# Designing an antibody Fv against Hydra PRY1-like protein

This site on Protein PRY1-like from Hydra vulgaris mixes hydrophobic side chains with acids, lysines and polar loops. A binder has to cover nonpolar surface while offering partners to the polar groups it takes out of water. All structures and binding outcomes described here are computed, and none has been measured.

Target sequence: MENVLLAHNNKRRMHQDTPDLVWDSKLAAEAKDWAIQIAKAGGLKHSSSSNYGENLYYQWSSAKIDEKNALEKAVESWYSEIKDYNLHTHKSSGTTGHFTQVVWKSSVKLGVGVTSVTQNGGYAVYVVGRYFPPGNYVGEYEKNVKPLK

Starting Fv: VH: DVQLQESGPSLVKPSQTLSLTCSVTGDSITSGAWSWIRKFPGNRLEYMGYVFGNGGTWYNPSLKSRISITRDTSKNQYYLDLNSVTTEDTATYYCANYPFSYWGQGTLVTVSA VL: DIVLTQSPATLSVTPGNSVSLSCRASQSVDSNLHWYQQKSHESPRLLIKAVSQRYSGIPSRFSGSGSGTDFTLSINSVETEDFGMYFCQQDQGLTTTFGGGTKLEIK

Predicted starting complex, target first:
Amino acid sequence: MENVLLAHNNKRRMHQDTPDLVWDSKLAAEAKDWAIQIAKAGGLKHSSSSNYGENLYYQWSSAKIDEKNALEKAVESWYSEIKDYNLHTHKSSGTTGHFTQVVWKSSVKLGVGVTSVTQNGGYAVYVVGRYFPPGNYVGEYEKNVKPLK
Amino acid sequence: DVQLQESGPSLVKPSQTLSLTCSVTGDSITSGAWSWIRKFPGNRLEYMGYVFGNGGTWYNPSLKSRISITRDTSKNQYYLDLNSVTTEDTATYYCANYPFSYWGQGTLVTVSA
Amino acid sequence: DIVLTQSPATLSVTPGNSVSLSCRASQSVDSNLHWYQQKSHESPRLLIKAVSQRYSGIPSRFSGSGSGTDFTLSINSVETEDFGMYFCQQDQGLTTTFGGGTKLEIK
């Protein structure tokens, strides 16, 4: 859990005026419960709550997956959407909502849950990230997604 | 500079609705969370609830269905309505951002017959 | 709800001396514990966020420590402007509660 928080905060520190997130173990426990639910359902699905932001990540391998490594890869995958996001115009040329939530200035707390299952003859990991207050409000990207340092 | 300022009546009769306004300057209420907090005689602070930039709300269960927090983004204001007040609702009411780095100056509301 | 218990309720101190104020949570709040000062006729003022992080503009004589359920606000060499109420606050999950406060007064 500390490594996924650090992974987030390393990315946030690359952006101007973007404070570190703080870990919240209650958000994390609820995120894990949701990860277990979507793993049982066999696919990514956002929860129905509007009280937090939510990033989802899925990984499958024929070999067993280390959860610590999967958590780091989830953050890298979410942040990698920066390549499709213009930090000056705040226009997107693709799906960038995971990136913008990772660096959303007004979000303060982070909780991440992970679960591993056997699936399709191999191993799958489901990662759920939860953020409070939620990010990705229409019209507020300039205020909350700051330029690189 | 972010500034918050409460406004509304200082006296409300029992069973009526207490209605307050928070005016925000220097920041937009369309992102983050925006809160109402009250301080009772005897210095006890109670967190009442918040409204998010998307219009969603969370309310302290102790206030049950008596509380409503709404907003008007065109005025950059958010509001507190507290229904069916009693003398036990006499308090100083504050608006504040989350995570409570900016507070209004507070307004004393007395509930009395 | 998570109950925050502050002690002592009142602390009398001669300026120049150092003090510690206690906040205990009924269950773990991780590092989601914050400290505020409220002087007479003023709004609360954020001092320390997330246990130990001084807020901008807060003098270095204020420091916070602790983890889990036990937290401390320390004031080294109390100054006359430090007298007033001190509150702890937690925001674990989606809920927020405040402690009952400690009044710091001149001895």
């Amino acid at each position: 859990m500390e490594n996924v928080l650090l992974a987030h905060n390393n990315k946030r520190r690359m952006h101007q005026d973007t404070p570190d997130l703080v870990w919240d173990s209650k958000l994390a426990a609820e995120a894990k419960d949701w990860a277990i639910q979507i793993a049982k359902a066999g696919g990514l699905k956002h929860s129905s709550s509007s009280n937090y932001g939510e990033n989802l990540y899925y990984q499958w391998s024929s070999a067993k997956i280390d959860e610590k490594n999967a958590l780091e890869k989830a953050v890298e995958s979410w942040y990698s959407e920066i390549k499709d996001y213009n930090l000056h115009t705040h226009k997107s040329s693709g799906t960038t909502g995971h990136f913008t939530q990772v660096v959303w200035k007004s979000s303060v707390k982070l909780g991440v849950g992970v679960t591993s299952v056997t699936q399709n003859g191999g191993y799958a990991v489901y990662v759920v990230g939860r953020y409070f207050p939620p990010g990705n409000y229409v019209g507020e990207y300039e205020k909350n997604v700051k330029p690189l340092k | 500079d972010v500034q918050l300022q409460e406004s509304g009546p200082s006296l409300v009769k029992p069973s009526q609705t207490l209605s307050l306004t928070c005016s925000v300057t220097g920041d937009s209420i369309t992102s983050g969370a925006w809160s109402w907090i009250r301080k009772f005689p005897g210095n006890r602070l109670e967190y009442m609830g918040y409204v998010f930039g998307n219009g969603g709300t969370w309310y302290n269960p102790s206030l049950k269905s008596r509380i409503s927090i709404t907003r008007d983004t065109s005025k950059n204001q958010y509001y507190l309505d507290l229904n069916s007040v009693t003398t036990e609702d006499t308090a100083t009411y504050y608006c504040a951002n989350y995570p409570f780095s900016y507070w209004g100056q507070g307004t004393l509301v007395t509930v009395s017959a | 709800d998570i109950v925050l218990t502050q002690s002592p309720a009142t602390l009398s101190v001669t300026p120049g001396n150092s003090v510690s104020l206690s906040c205990r949570a009924s269950q773990s709040v991780d590092s989601n514990l914050h400290w505020y000062q409220q002087k007479s006729h003023e709004s609360p003022r954020l001092l320390i966020k997330a246990v130990s992080q001084r807020y901008s503009g807060i003098p270095s004589r204020f420091s916070g420590s602790g983890s889990g359920t036990d937290f401390t606000l320390s004031i080294n060499s109390v100054e006359t402007e430090d007298f007033g109420m001190y509150f702890c606050q937690q925001d674990q999950g989606l809920t927020t509660t405040f402690g009952g406060g400690t009044k710091l007064e001149i001895k």

Binder residues are marked VH or VL and numbered sequentially along each chain. Unmarked residues belong to the target.

At the start, VH Tyr50, VH Phe52, VH Tyr98 and VL Leu94 gather around the target's Phe132. CDR-H1 reaches Tyr137, Glu140 and Lys143, while the VL loops meet Lys109 and the stretch from Trp23 to Lys26. Each step is made on, and compared with, the working design, meaning the best one so far.

Step 1. VL G93Q, in CDR-L3, comes out far behind in the prediction. The glycine's backbone hydrogen-bonds to Asp24 and Lys109, whereas the glutamine variant has no reliable docked structure to inspect. Glycine fits tight spaces and allows unusual backbone angles, and either property may matter here.

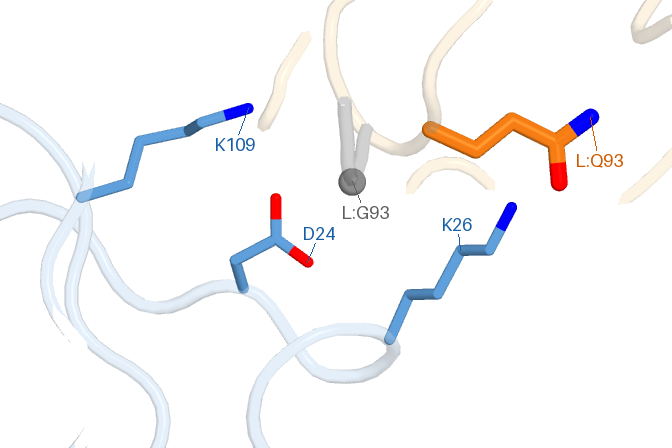
VL G93Q is overlaid on the earlier design's pose, with the old side chain gray, the new one orange, and target Asp24, Lys26 and Lys109 blue. Each close-up shows one of several predicted models, with close polar atoms joined by dashes; a bond that most other predictions lack is treated as absent in the text.

Step 2. VL D91H, in the same loop, falls behind in the prediction. Histidine keeps the aspartate's backbone hydrogen bond to Lys109 and adds contact with Phe132. It also removes a negative charge near the lysine, which may cost more than the added packing returns. The starting Fv remains the working design.

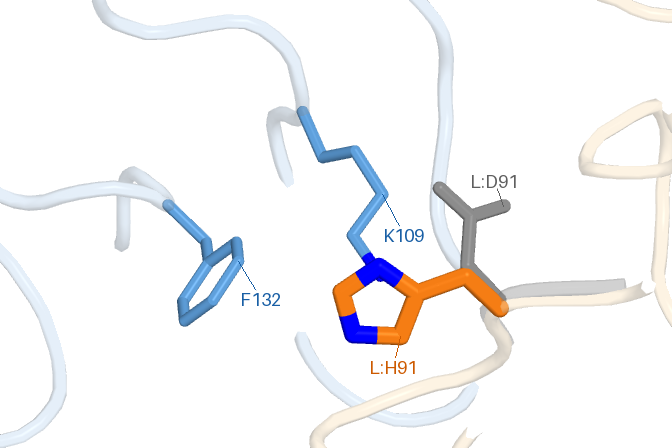
VL D91H is shown with target Lys109 and Phe132.

Step 3. VL N32L, in CDR-L1, comes out ahead in the prediction and is carried forward. The asparagine's hydrogen bond to the Trp23 backbone gives way to leucine resting against Val22, Asp24 and Lys109. VL Asp91 also gains packing and a salt bridge with Lys109. A surface hydrogen bond competes with water, so covering the valine and the carbon portions of the charged residues is plausibly the better bargain.

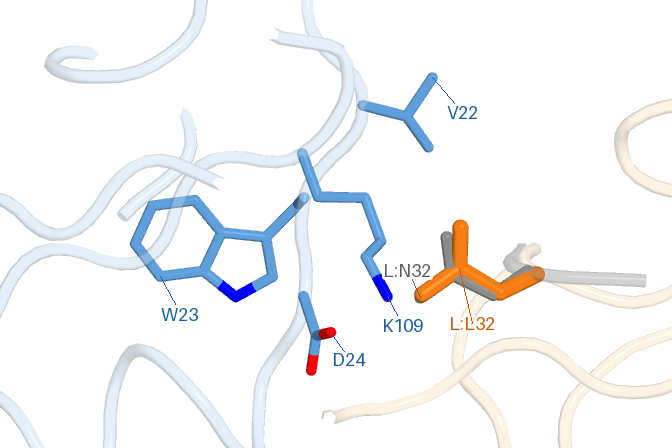
VL N32L is shown with target Val22, Trp23, Asp24 and Lys109.

Step 4. VH G32S, in CDR-H1, finishes about level with the working design and is not kept. Glycine and serine alike only graze Ser106, Pro133 and Tyr137, so the new hydroxyl appears to find no useful partner. A backbone hydrogen bond from VH Ser28 to Lys143 disappears without evident cost.

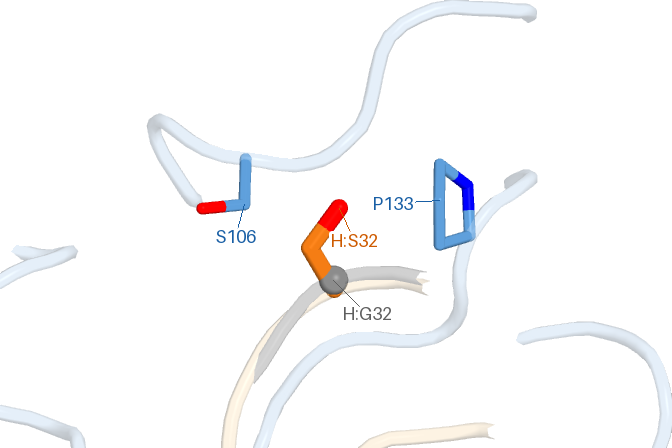
VH G32S is shown with target Ser106 and Pro133.

Step 5. With VL D91N, the design lands far behind in the prediction, so aspartate stays. It engages Lys109 through a backbone hydrogen bond, packing and a salt bridge, while the asparagine variant cannot be placed dependably on the target. The two side chains are nearly the same size, which suggests that the negative charge matters, as it may have in step 2.

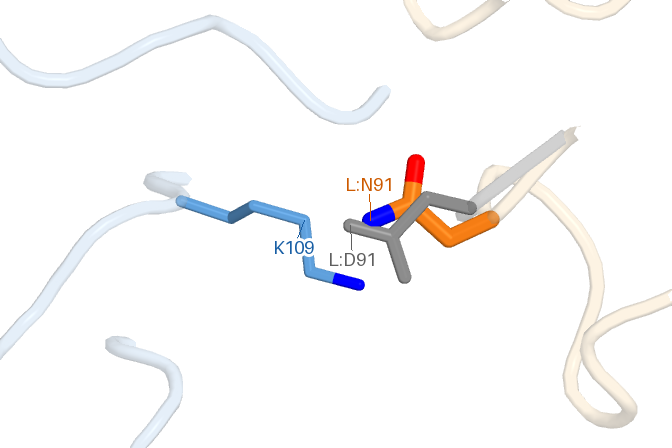
VL D91N is overlaid on the earlier design's pose beside target Lys109.

Step 6. VH Y50R, in CDR-H2, also comes out far behind and is dropped. Tyrosine lies against Phe132, and with arginine no credible complex emerges. A flexible, charged side chain is probably a poor substitute for a ring next to this phenylalanine.

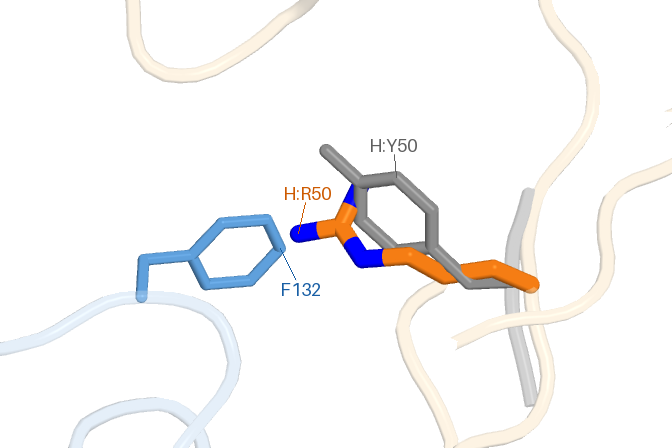
VH Y50R is overlaid on the earlier design's pose beside target Phe132.

Step 7. The prediction puts VH Y98K, in CDR-H3, far behind, and tyrosine is retained. Its ring spans a nonpolar patch formed by Val108, Phe132 and Pro133. The variant's placement is too uncertain to give contacts, but lysine would likely cover that patch poorly and could be repelled by Lys109.

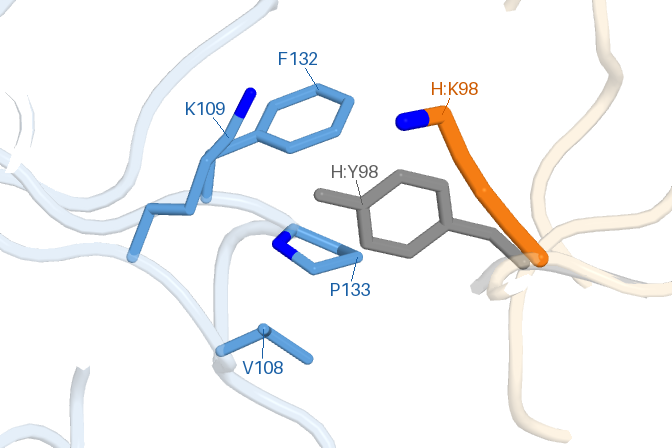
VH Y98K is overlaid on the earlier design's pose with target Val108, Lys109, Phe132 and Pro133.

Step 8. VH F52L, in CDR-H2, moves ahead in the prediction and joins the working design. Leucine touches Asn51, Phe132 and Pro134, just as phenylalanine does. A smaller hydrophobic group may settle more easily here, but the contacts do not explain the gain. Meanwhile VL Asp91 loses its packing and salt bridge with Lys109, so the value of that aspartate apparently does not rest on a close ion pair alone.

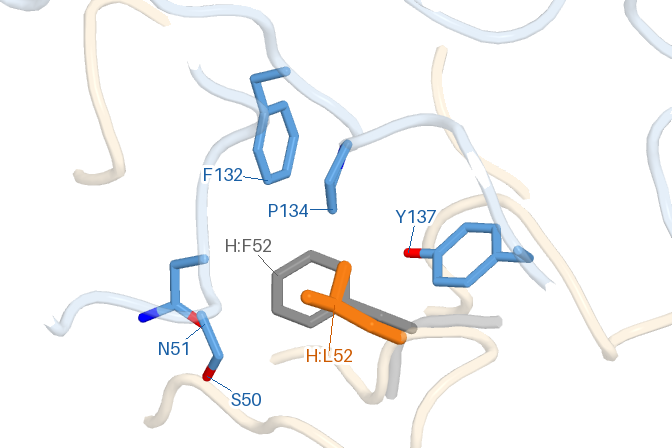
VH F52L is shown with target Ser50, Asn51, Phe132, Pro134 and Tyr137.

Step 9. VH G56N + VL Q92F comes out ahead in the prediction, and both replacements are kept. In CDR-H2, a glycine with no lasting contact becomes an asparagine that hydrogen-bonds to Asn51. In CDR-L3, glutamine hydrogen-bonds to Ser25 and leans on Lys26, whereas phenylalanine gives up the bond and lies against both. Elsewhere, VH Ser28 gains a hydrogen bond to Glu140 as VH Thr30 loses its own, VH Ser31 bonds to Asn144, and VH Pro99 meets Val108. The new amide pairing and the broad ring could each help, but neither can be credited separately.

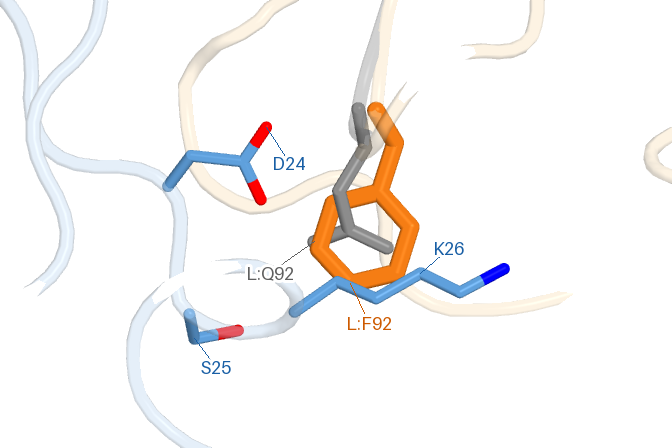
VL Q92F is shown with target Asp24, Ser25 and Lys26.

Step 10. VH Y50S + VL G93M ends far behind in the prediction and is discarded. VH Tyr50 by now hydrogen-bonds to Asn51 as well as touching Phe132, and serine maintains neither contact. VL Met93 lacks the glycine's backbone bonds to Asp24 and Lys109 and only brushes Lys26. Packing is also lost between VH Ala33 and Phe132, VL Asp30 and Ser25, and VL Leu94 and the target's Tyr52. The VH Thr30 bond to Glu140 and the VL Asp91 salt bridge return, evidently without compensating. The result agrees with steps 1 and 6, though each replacement's share is unknown.

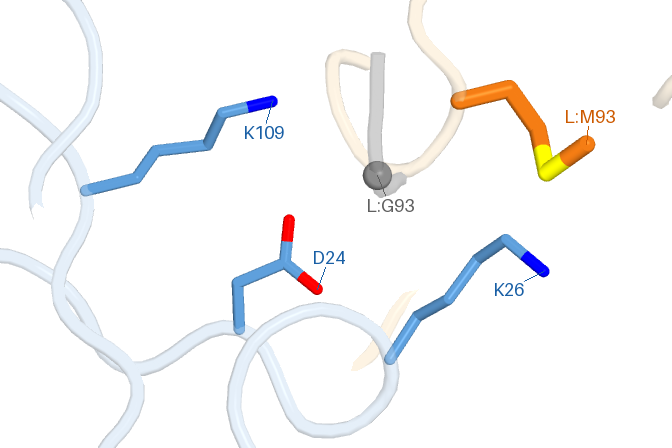
VL G93M is shown with target Asp24, Lys26 and Lys109.

Step 11. VL L32P comes out behind in the prediction, leaving leucine in place. Where leucine fits against Val22, Asp24 and Lys109, proline only skims Val22 and Trp23. VL Asp30 loses its packing with Ser25, although it also escapes the like charge of Asp24, and VL Asp91 regains its salt bridge. Proline's short reach and constrained backbone probably outweigh those electrostatic benefits.

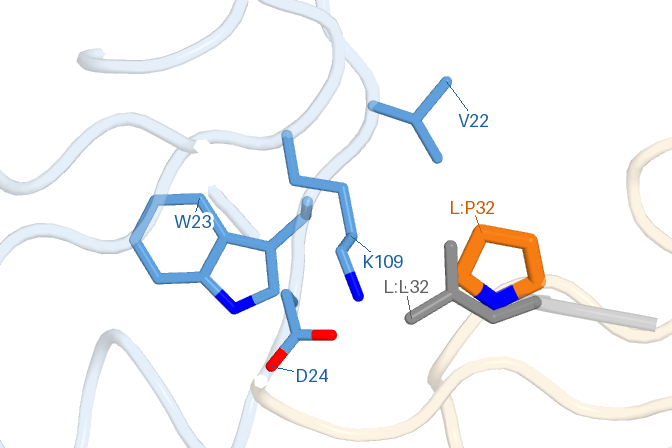
VL L32P is shown with target Val22, Trp23, Asp24 and Lys109.

Step 12. VL F92E falls behind the working design and is set aside. Glutamate still touches Lys26 and adds a hydrogen bond to its backbone, but loses the ring's contact with Ser25 and brings a negative charge close to Asp24. VH Pro99 also parts from Val108. Repulsion and reduced packing are likely causes: an acid placed by a lysine must also tolerate that lysine's neighbors.

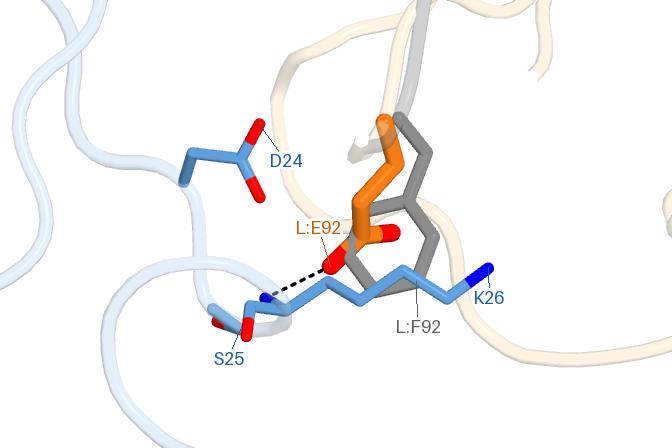
VL F92E is shown with target Asp24, Ser25 and Lys26.

Step 13. VH G32S, now tried on the updated working design, again comes out about level, and glycine stays. Either residue makes only glancing contact with Ser106, Pro133 and Tyr137. This time VH Ala33 loses its contact with Phe132, with little predicted consequence.

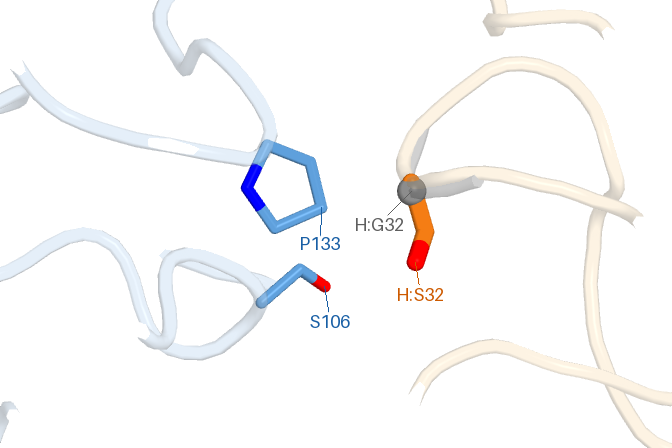
VH G32S is shown beside target Ser106 and Pro133.

Step 14. For VH L52P + VH Y98S, the prediction is far behind, and neither is kept. The leucine covers Asn51, Phe132 and Pro134, and the tyrosine covers Val108, Phe132 and Pro133. The variant yields no trustworthy binding arrangement. Shrinking both side chains probably strips packing from around Phe132, and proline may distort CDR-H2, but these effects cannot be separated.

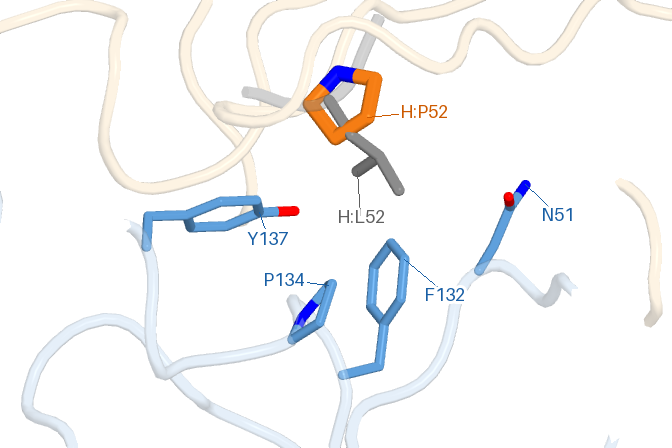
VH L52P is overlaid on the earlier design's pose with target Asn51, Phe132, Pro134 and Tyr137.

Step 15. VL F92P finishes behind in the prediction, so phenylalanine remains. The ring's packing against Ser25 and Lys26 gives way to faint contact with Asp24, Lys26 and Lys109. A new hydrogen bond from VH Tyr98 to Lys109 does not appear to make up the difference. As in step 12, the position seems to favor a broad nonpolar face.

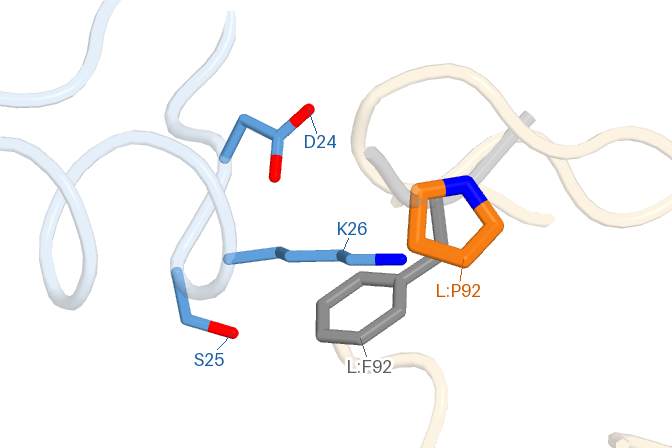
VL F92P is shown with target Asp24, Ser25 and Lys26.

The best design overall carries VH F52L + VH G56N + VL N32L + VL Q92F. It comes out far ahead of the starting Fv in the prediction, and its interface is modelled with confidence.

Final Fv: VH: DVQLQESGPSLVKPSQTLSLTCSVTGDSITSGAWSWIRKFPGNRLEYMGYVLGNGNTWYNPSLKSRISITRDTSKNQYYLDLNSVTTEDTATYYCANYPFSYWGQGTLVTVSA VL: DIVLTQSPATLSVTPGNSVSLSCRASQSVDSLLHWYQQKSHESPRLLIKAVSQRYSGIPSRFSGSGSGTDFTLSINSVETEDFGMYFCQQDFGLTTTFGGGTKLEIK

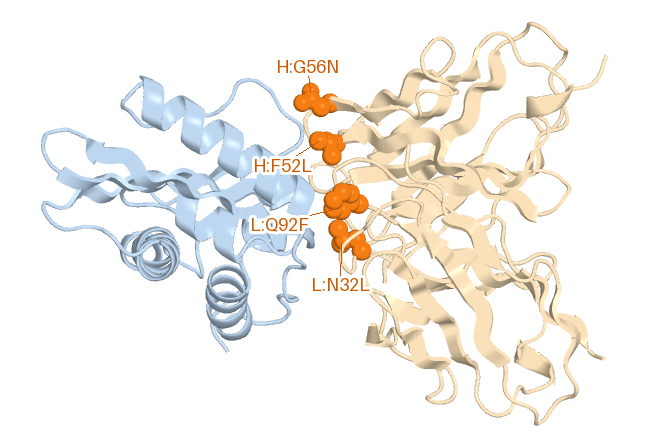
The whole final complex is shown with the target pale blue, the binder pale orange, and the side chains that differ from the start as orange spheres.

The predictions favor a binder that surrounds Phe132 and its neighbors with uncharged packing groups: tyrosines at VH 50 and VH 98, and leucine over phenylalanine at VH 52. Along Val22 to Lys26, they favor nonpolar side chains with enough reach, namely leucine at VL 32 and phenylalanine at VL 92. An asparagine at VH 56 supplies a partner for Asn51, though its separate benefit is untested. Near Lys109, the preferred residues are aspartate at VL 91 and glycine at VL 93. CDR-H1 adds polar contacts with Glu140, Lys143 and Asn144, and accepts glycine or serine at VH 32.

The predictions disfavor exchanging those tyrosines for positively charged side chains, neutralizing VL 91, enlarging VL 93, placing an acid at VL 92, and putting proline at VL 32 or VL 92. Shrinking the side chains around Phe132 also looks unfavorable, although it is tried only in paired replacements.